# Fitting a nanobody around an arginine on a YCII-related protein

An arginine projects from one of the helices of this target, a YCII-related domain-containing protein from Burkholderiales. Its side chain is a long hydrocarbon stalk tipped with a positive charge, so a binder can both pack against it and hydrogen-bond to it. Our binder is a nanobody (VHH) of 115 residues. The structures and binding effects here are computed estimates, and none has been measured.

Target sequence: MRATGPTPPEAEAITAHFGYLQRLVGMGAVLMSGRTSALDERAFGLTLLRADTEAQALALMQADPVVARGVMRGELHPFRVELWSAQSPEEEL

Starting nanobody: QVQLQESGGGLVQAGGSLRLSCAVSGIIYSINAMYWYRQAPGKQRELVAIITRKGATLYADSAKGRFTISRDNTKNTVYLQMDNLKPEDTAVYYCNADYRGKDYWGQGTQVTVSS

In silico complex, binder last:
Amino acid sequence: MRATGPTPPEAEAITAHFGYLQRLVGMGAVLMSGRTSALDERAFGLTLLRADTEAQALALMQADPVVARGVMRGELHPFRVELWSAQSPEEEL
Amino acid sequence: QVQLQESGGGLVQAGGSLRLSCAVSGIIYSINAMYWYRQAPGKQRELVAIITRKGATLYADSAKGRFTISRDNTKNTVYLQMDNLKPEDTAVYYCNADYRGKDYWGQGTQVTVSS
Repeated sequence: MRATGPTPPEAEAITAHFGYLQRLVGMGAVLMSGRTSALDERAFGLTLLRADTEAQALALMQADPVVARGVMRGELHPFRVELWSAQSPEEEL
Repeated sequence: QVQLQESGGGLVQAGGSLRLSCAVSGIIYSINAMYWYRQAPGKQRELVAIITRKGATLYADSAKGRFTISRDNTKNTVYLQMDNLKPEDTAVYYCNADYRGKDYWGQGTQVTVSS
């Protein structure tokens, strides 16, 4: 995504991306998702994905519209949650 | 024009099975993901199952172990096999597709499970 804003195809992919992640959150496969506040090429998203296998996780990531359409590059990293707060993040931030 | 058509609904006794189909027409490219939703009277529409182009599947807790989503990419058709049906599965079932950044919905098919 460019610092001056997305093109129309990129905007469509970003909209579909949110819908996709919302579905995965509702199904319990995404535990959290967010993005950095940067507005330039250093911006990235972080999604904590729960899957039964690494192959399933990869397939779920590759089906994300922003990944599938080449708007963003997805990278899969094995990760173990060591600590988790009982409190939800504040929405107003 | 992109169209989704559900079929396979009907009336079945508790413990029975049904197989729903969703045929997609009017497309040139592969569908990224297909979804089954259901909506019971007086309730919000809920997501039941997801299948991605690469074959990953996810299910709502209410469907796990009883429902199976699958697809035939050569026919652009997605299936929902529903086994051990319960009266609480009674709903209109909708298929939904993410195609080139837009959501497309079928008209729905009624599933009624009698006790």

Numbering runs sequentially along each chain, not by an antibody scheme. The arginine is target R23. In the starting model, binder Y35, L47 and I50 pack against it, Y37 and N96 hydrogen-bond to it, and D103 forms a salt bridge with it. Nearby, the binder's CDR2 loop lies across target M27, A29 and L60.

Each trial mutates the working design, meaning the best one so far, and is compared with it. Mutations always refer to the binder.

## CDR1 beside R23 and A63

Let's begin with Y35L, in CDR1, where the tyrosine packs against target R23. The mutation is predicted to hurt binding, and the starting design stays. The variant has no reliable docked position, so we cannot read new contacts from it. Tyrosine offers a broad, flat face to an arginine, and a shorter, branched leucine probably cannot replace that.

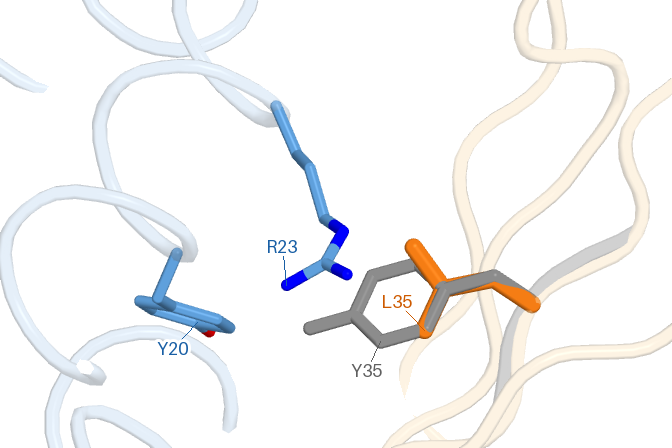
Y35L near target Y20 and R23, laid onto the earlier design's pose, with the old side chain gray, the new one orange and target residues blue. Throughout, dashed lines are the polar contacts of just the one model drawn; the text goes by what most predictions agree on, which may be fewer bonds.

Trial 2 pairs N32F in CDR1 with A56N in CDR2. Binder N32 rests against target A63, and binder A56 against target L60. The modeled complex suggests looser binding, so neither mutation is kept. Again the binder finds no dependable placement. Phenylalanine may be too bulky beside A63, or a polar amide may suit L60 poorly, and the pair does not tell us which.

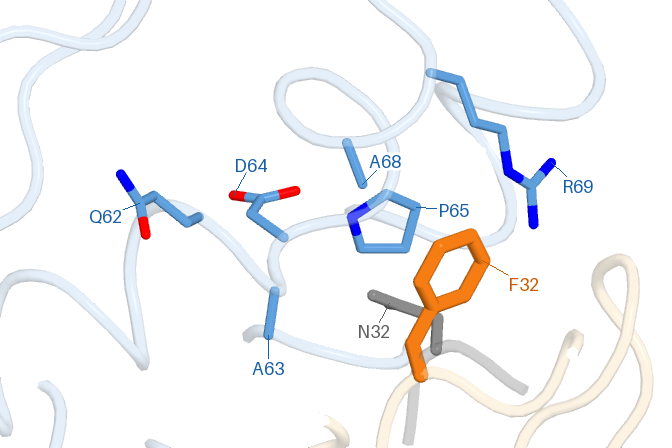
N32F among target Q62, A63, D64, P65 and R69.

## CDR3 and the charges around R69

Trial 3 makes D98E and R100K, both in CDR3 and both preserving charge. Binder D98 only grazes target A16 and P65, while binder R100 brushes target E12 and R69. The result is probably a far better binder, and it becomes the working design.

E98 now packs against target A16 and forms a salt bridge with target R69. K100 stays as loosely engaged as the arginine was, and binder I50 loses its packing on R23. Glutamate is one methylene longer than aspartate, which plausibly brings its charge within reach of R69, although the two mutations are not tested apart here.

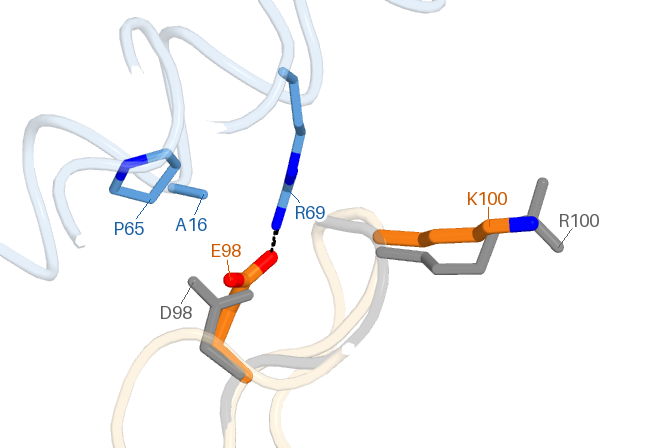
D98E and R100K, with target A16, P65 and R69.

Trial 4 combines E98D with Y99E. Binder E98 holds the A16 contact and the R69 bridge, while Y99 has no lasting contact with the target. The variant's predicted affinity decreases, and the working design stands. D98 still packs on A16 but loses the bridge, and E99 merely skims R69. The likely lesson is that an acid must reach its partner, and extra negative charge in the neighborhood is no substitute.

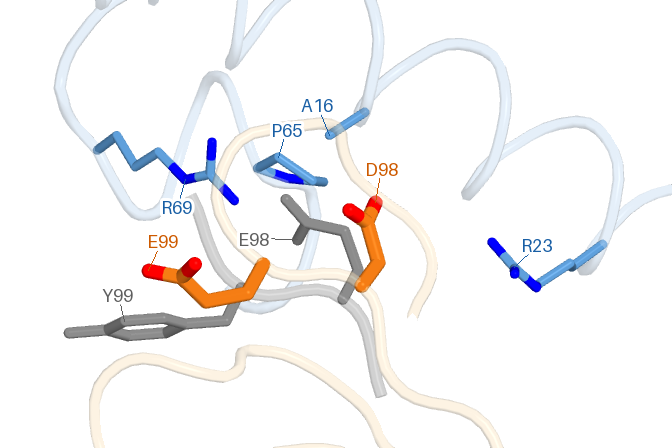
E98D and Y99E, with target A16, R23, P65 and R69.

## CDR2 across the hydrophobic patch

Trial 5 brings K54L and A56G to CDR2. Binder K54 hydrogen-bonds to target Q62, and in this model binder A56 lies only lightly against target Q56, A59 and L60. Computed affinity turns out about the same, so the pair is not adopted. L54 packs on A59 and Q62, G56 keeps a faint touch on A59, and binder L58 gains packing on target M27. These gains and losses may cancel, or each may matter little.

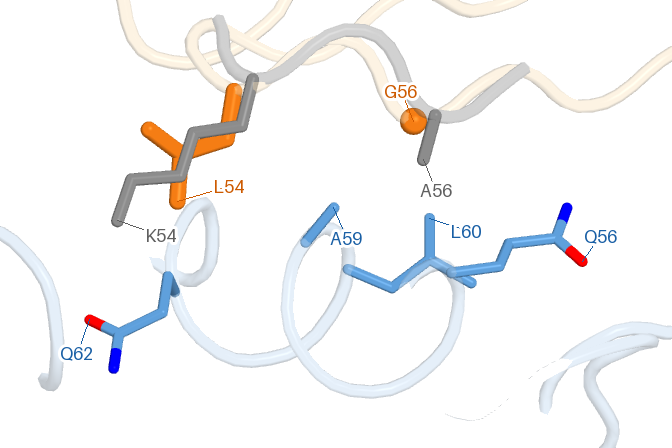
K54L and A56G, with target Q56, A59, L60 and Q62.

Now consider L58P with Y59D. Binder L58 packs on target A29 and L60, and its neighbor Y59 just reaches target M27. Together the mutations are predicted to hurt binding badly, and both are discarded. No convincing complex emerges. Proline removes the leucine's reach and constrains the backbone, while aspartate puts a charge near a hydrophobic surface. Either could be responsible.

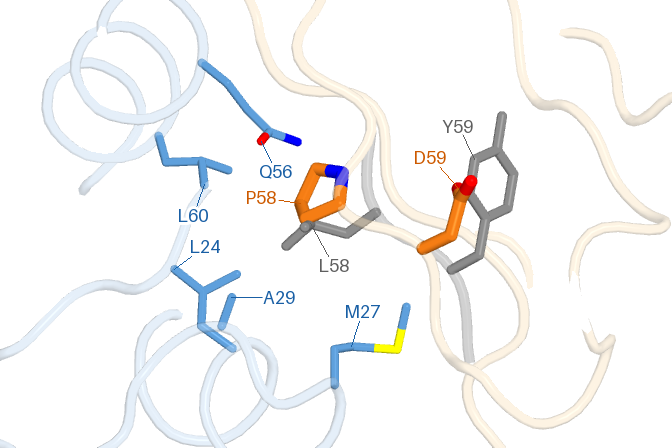
L58P and Y59D laid onto the earlier design's pose, near target L24, M27, A29, Q56 and L60.

## Where CDR3 and CDR1 face the helix carrying R23

Trial 7 is K100W alone, replacing a CDR3 lysine that hardly meets target E12 and R69. The model suggests essentially unchanged binding, and K100 stays. Tryptophan brushes the same residues and target P9, but settles against none. This position seems exposed enough to accept a large ring without offering it anywhere to bury itself.

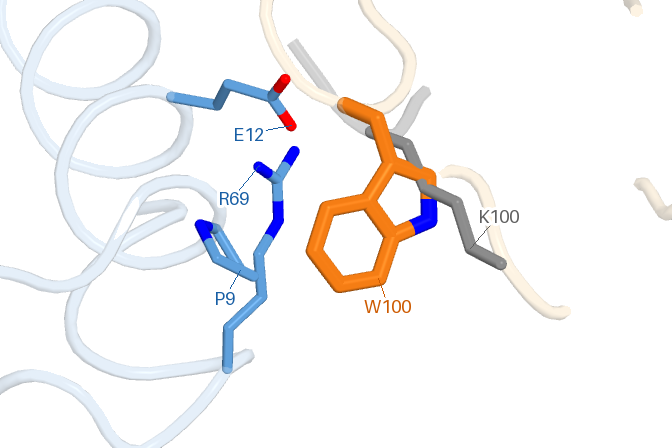
K100W near target P9, E12 and R69.

Trial 8 joins Y35H in CDR1 to G101Y in CDR3. Binder Y35 packs on target R23, and G101 passes lightly by target E12, A16 and R69. This is probably a far worse binder, and we leave it behind. Its position on the target is uncertain. Histidine is aromatic, but smaller and more polar than tyrosine, so it may cover R23 poorly. A tyrosine at 101 could also crowd the helix or disturb a loop shape that depends on glycine.

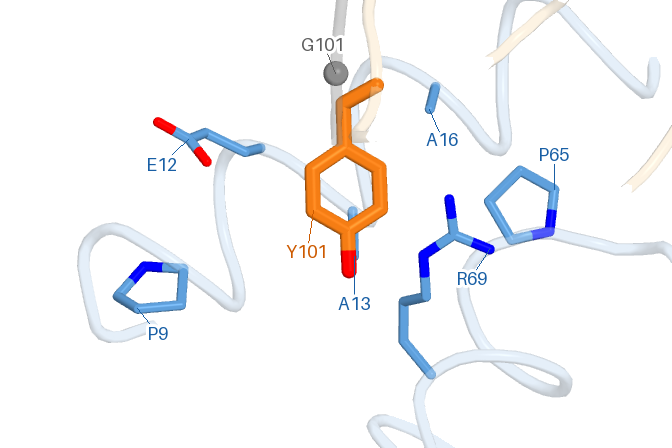
G101Y near target P9, E12, A13, A16, P65 and R69.

Trial 9 makes A33W in CDR1, where the alanine has only a glancing contact with target Y20. Predicted affinity falls steeply, so A33 remains. The model cannot dock this variant with confidence, and the likeliest explanation is lack of room. Compare position 100: a faint contact can mean open solvent, or it can mean a narrow gap that only a small residue fits.

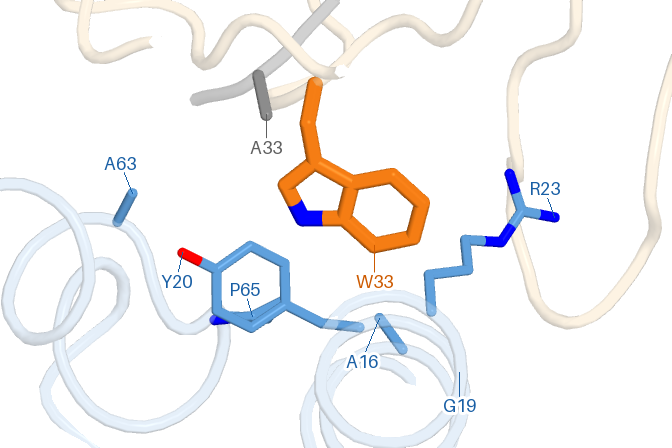
A33W among target A16, G19, Y20, R23, A63 and P65.

## The CDR2 turn and the rim of the site

Trial 10 is K54G, which removes the CDR2 side chain that hydrogen-bonds to target Q62. Computed affinity turns out higher, and this becomes the working design. G54 does little more than brush target A59, so the contacts do not explain the gain. Glycine may let the turn adopt a more comfortable backbone shape, something neither lysine nor the earlier leucine would offer. The bond to Q62 appears dispensable.

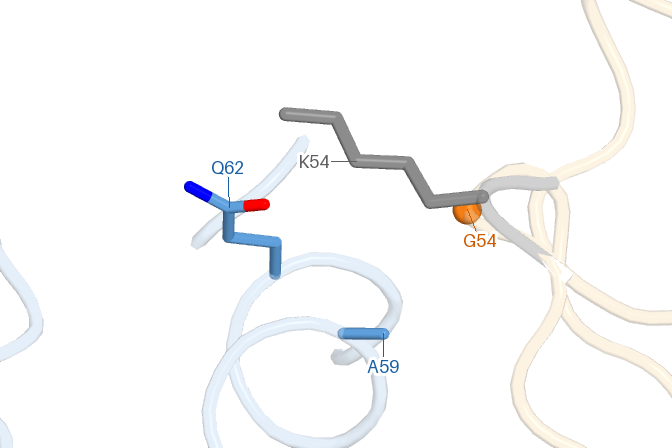
K54G beside target A59 and Q62.

Next come T57S and Y59F, also in CDR2. Binder T57 makes a backbone hydrogen bond to target Q56, and binder Y59 lightly touches target M27. The pair is predicted to make no real difference and is not carried forward. Both contacts survive. A bond made through the backbone can outlast a side-chain swap, and the threonine methyl and tyrosine hydroxyl seem to add little.

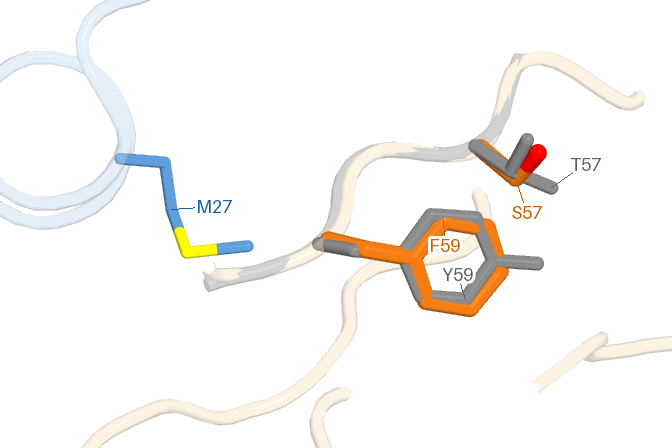
T57S and Y59F, with target M27.

Trial 12 combines R53S in CDR2 with K100R in CDR3. Binder R53 has no persistent target contact, and K100 only skirts target E12 and R69. The modeled complex suggests tighter binding, and both mutations enter the working design.

S53 also stays clear of the target, but R100 forms a salt bridge with E12, and binder N32 gains a hydrogen bond to the backbone of target A63. The bridge is a tempting explanation. However, the starting design had R100 without it, so arginine's value may depend on its surroundings, perhaps including E98. Removing the charge at 53 may contribute too.

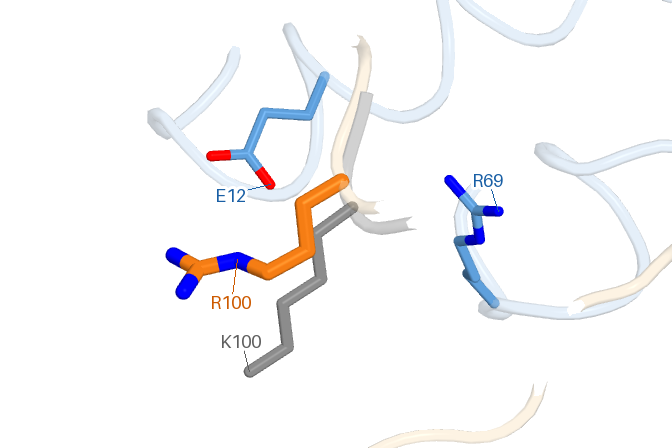
K100R with target E12 and R69.

## The R23 salt bridge and the flanking contacts

Trial 13 makes G101H and D103Q in CDR3. Binder G101 grazes target E12, T15 and R69, while D103 forms the salt bridge to target R23. The variant is probably a much worse binder, and neither change is kept.

H101 packs on E12, Q103 keeps a hydrogen bond to R23 without the charge pairing, and binder N32 loses its bond to the A63 backbone. Neutralizing the partner of R23 is a plausible cause. Still, both trials that replace G101 fare badly, so the glycine may matter as well.

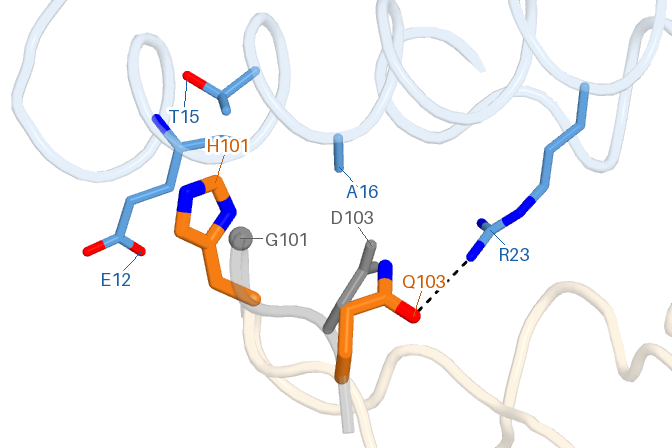
G101H and D103Q, with target E12, T15, A16 and R23.

Trial 14 returns to CDR2 with T52R and Y59W. Binder T52 sits against target A63, and Y59 lies at the fringe of target M27. Predicted affinity drops sharply, and the working design is unchanged. No trustworthy arrangement of the complex is found. A long, charged arginine probably fits poorly where a compact threonine meets the helix, though the larger ring at 59 could share the blame.

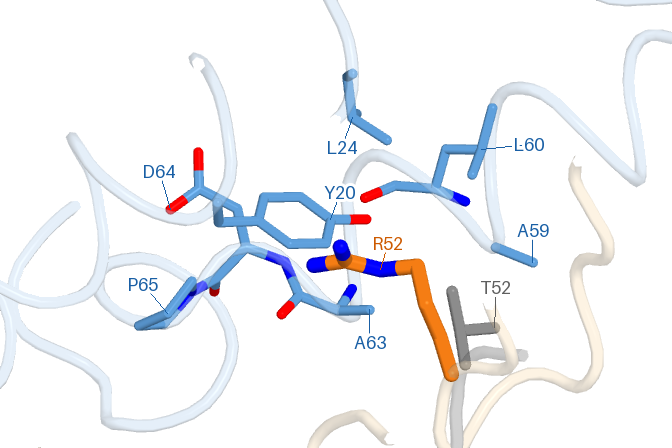
T52R laid onto the earlier design's pose, near target Y20, L24, A59, L60, A63 and P65.

Trial 15 pairs A56I with L58T. Binder A56 packs on target L60, and binder L58 now spans target L24, M27, A29 and L60. Computed affinity turns out far lower, so both original residues stay.

I56 packs on target Q56 and A59 instead of L60. T58 keeps M27 and hydrogen-bonds to Q56, but gives up the rest of the patch, and binder N32 loses its bond to the A63 backbone. A new polar contact seems poor payment for the lost hydrophobic cover, and isoleucine's bulk may also displace the loop.

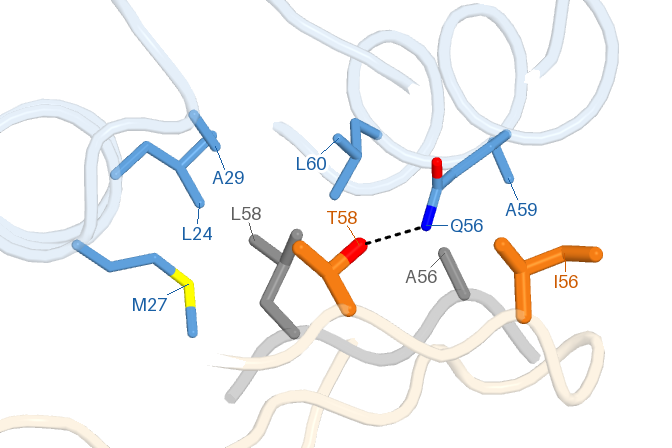
A56I and L58T, with target L24, M27, A29, Q56, A59 and L60.

Let's look at Y99E by itself, at a CDR3 position with no stable target contact. It is predicted to leave binding about where it is, and Y99 is retained. E99 makes no steady contact either, and the bond from binder N32 to the A63 backbone disappears without evident cost. This points to E98D as the likelier culprit in trial 4, although the surrounding design has since changed.

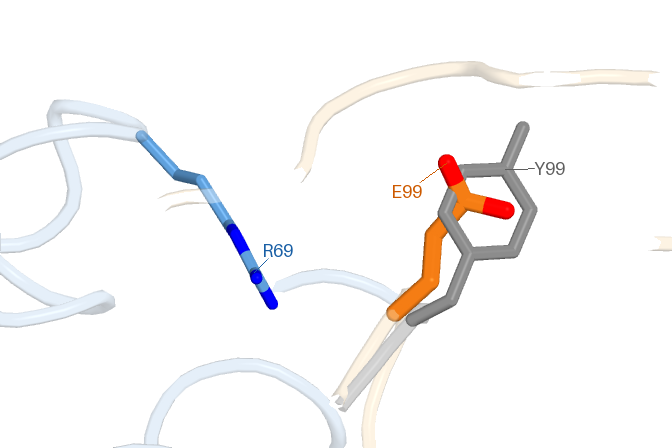
Y99E with target R69.

## What this target wants from a binder

The best design overall comes from trial 12. It differs from the start by R53S, K54G and D98E, with position 100 back at arginine. It is predicted to bind far better than the starting nanobody, though its modeled interface is only moderately confident.

Final nanobody: QVQLQESGGGLVQAGGSLRLSCAVSGIIYSINAMYWYRQAPGKQRELVAIITSGGATLYADSAKGRFTISRDNTKNTVYLQMDNLKPEDTAVYYCNAEYRGKDYWGQGTQVTVSS

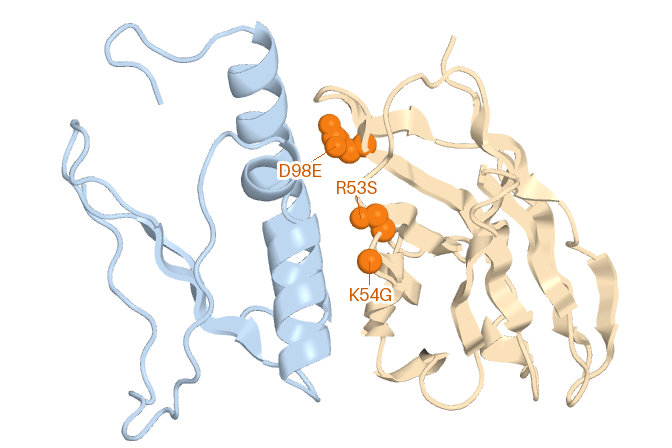
The whole final complex, with the target pale blue, the binder pale orange and the side chains that differ from the start as orange spheres.

The predictions favor enclosing target R23 with a tyrosine at binder position 35 and an acid at 103. Binder Y37, L47 and N96 complete that enclosure, but no trial varies them. On the hydrophobic patch of target L24, M27, A29 and L60, they favor leucine at binder 58 and a small residue at 56. Compact N32 and T52 suit target A63, and the backbone at binder 57 bonds to target Q56.

In CDR3, the predictions favor a glutamate at 98, long enough to reach target R69, with an arginine at 100 facing target E12 as a less certain benefit. Glycine is preferred at 54, while 99 and 100 tolerate quite different side chains.

The modeled results argue against a bulky residue at binder 33 and against trading Y35 for something smaller. From paired mutations, and so more tentatively, they also warn against enlarging 32, 52 or 101, neutralizing 103, and putting proline or a small polar residue at 58.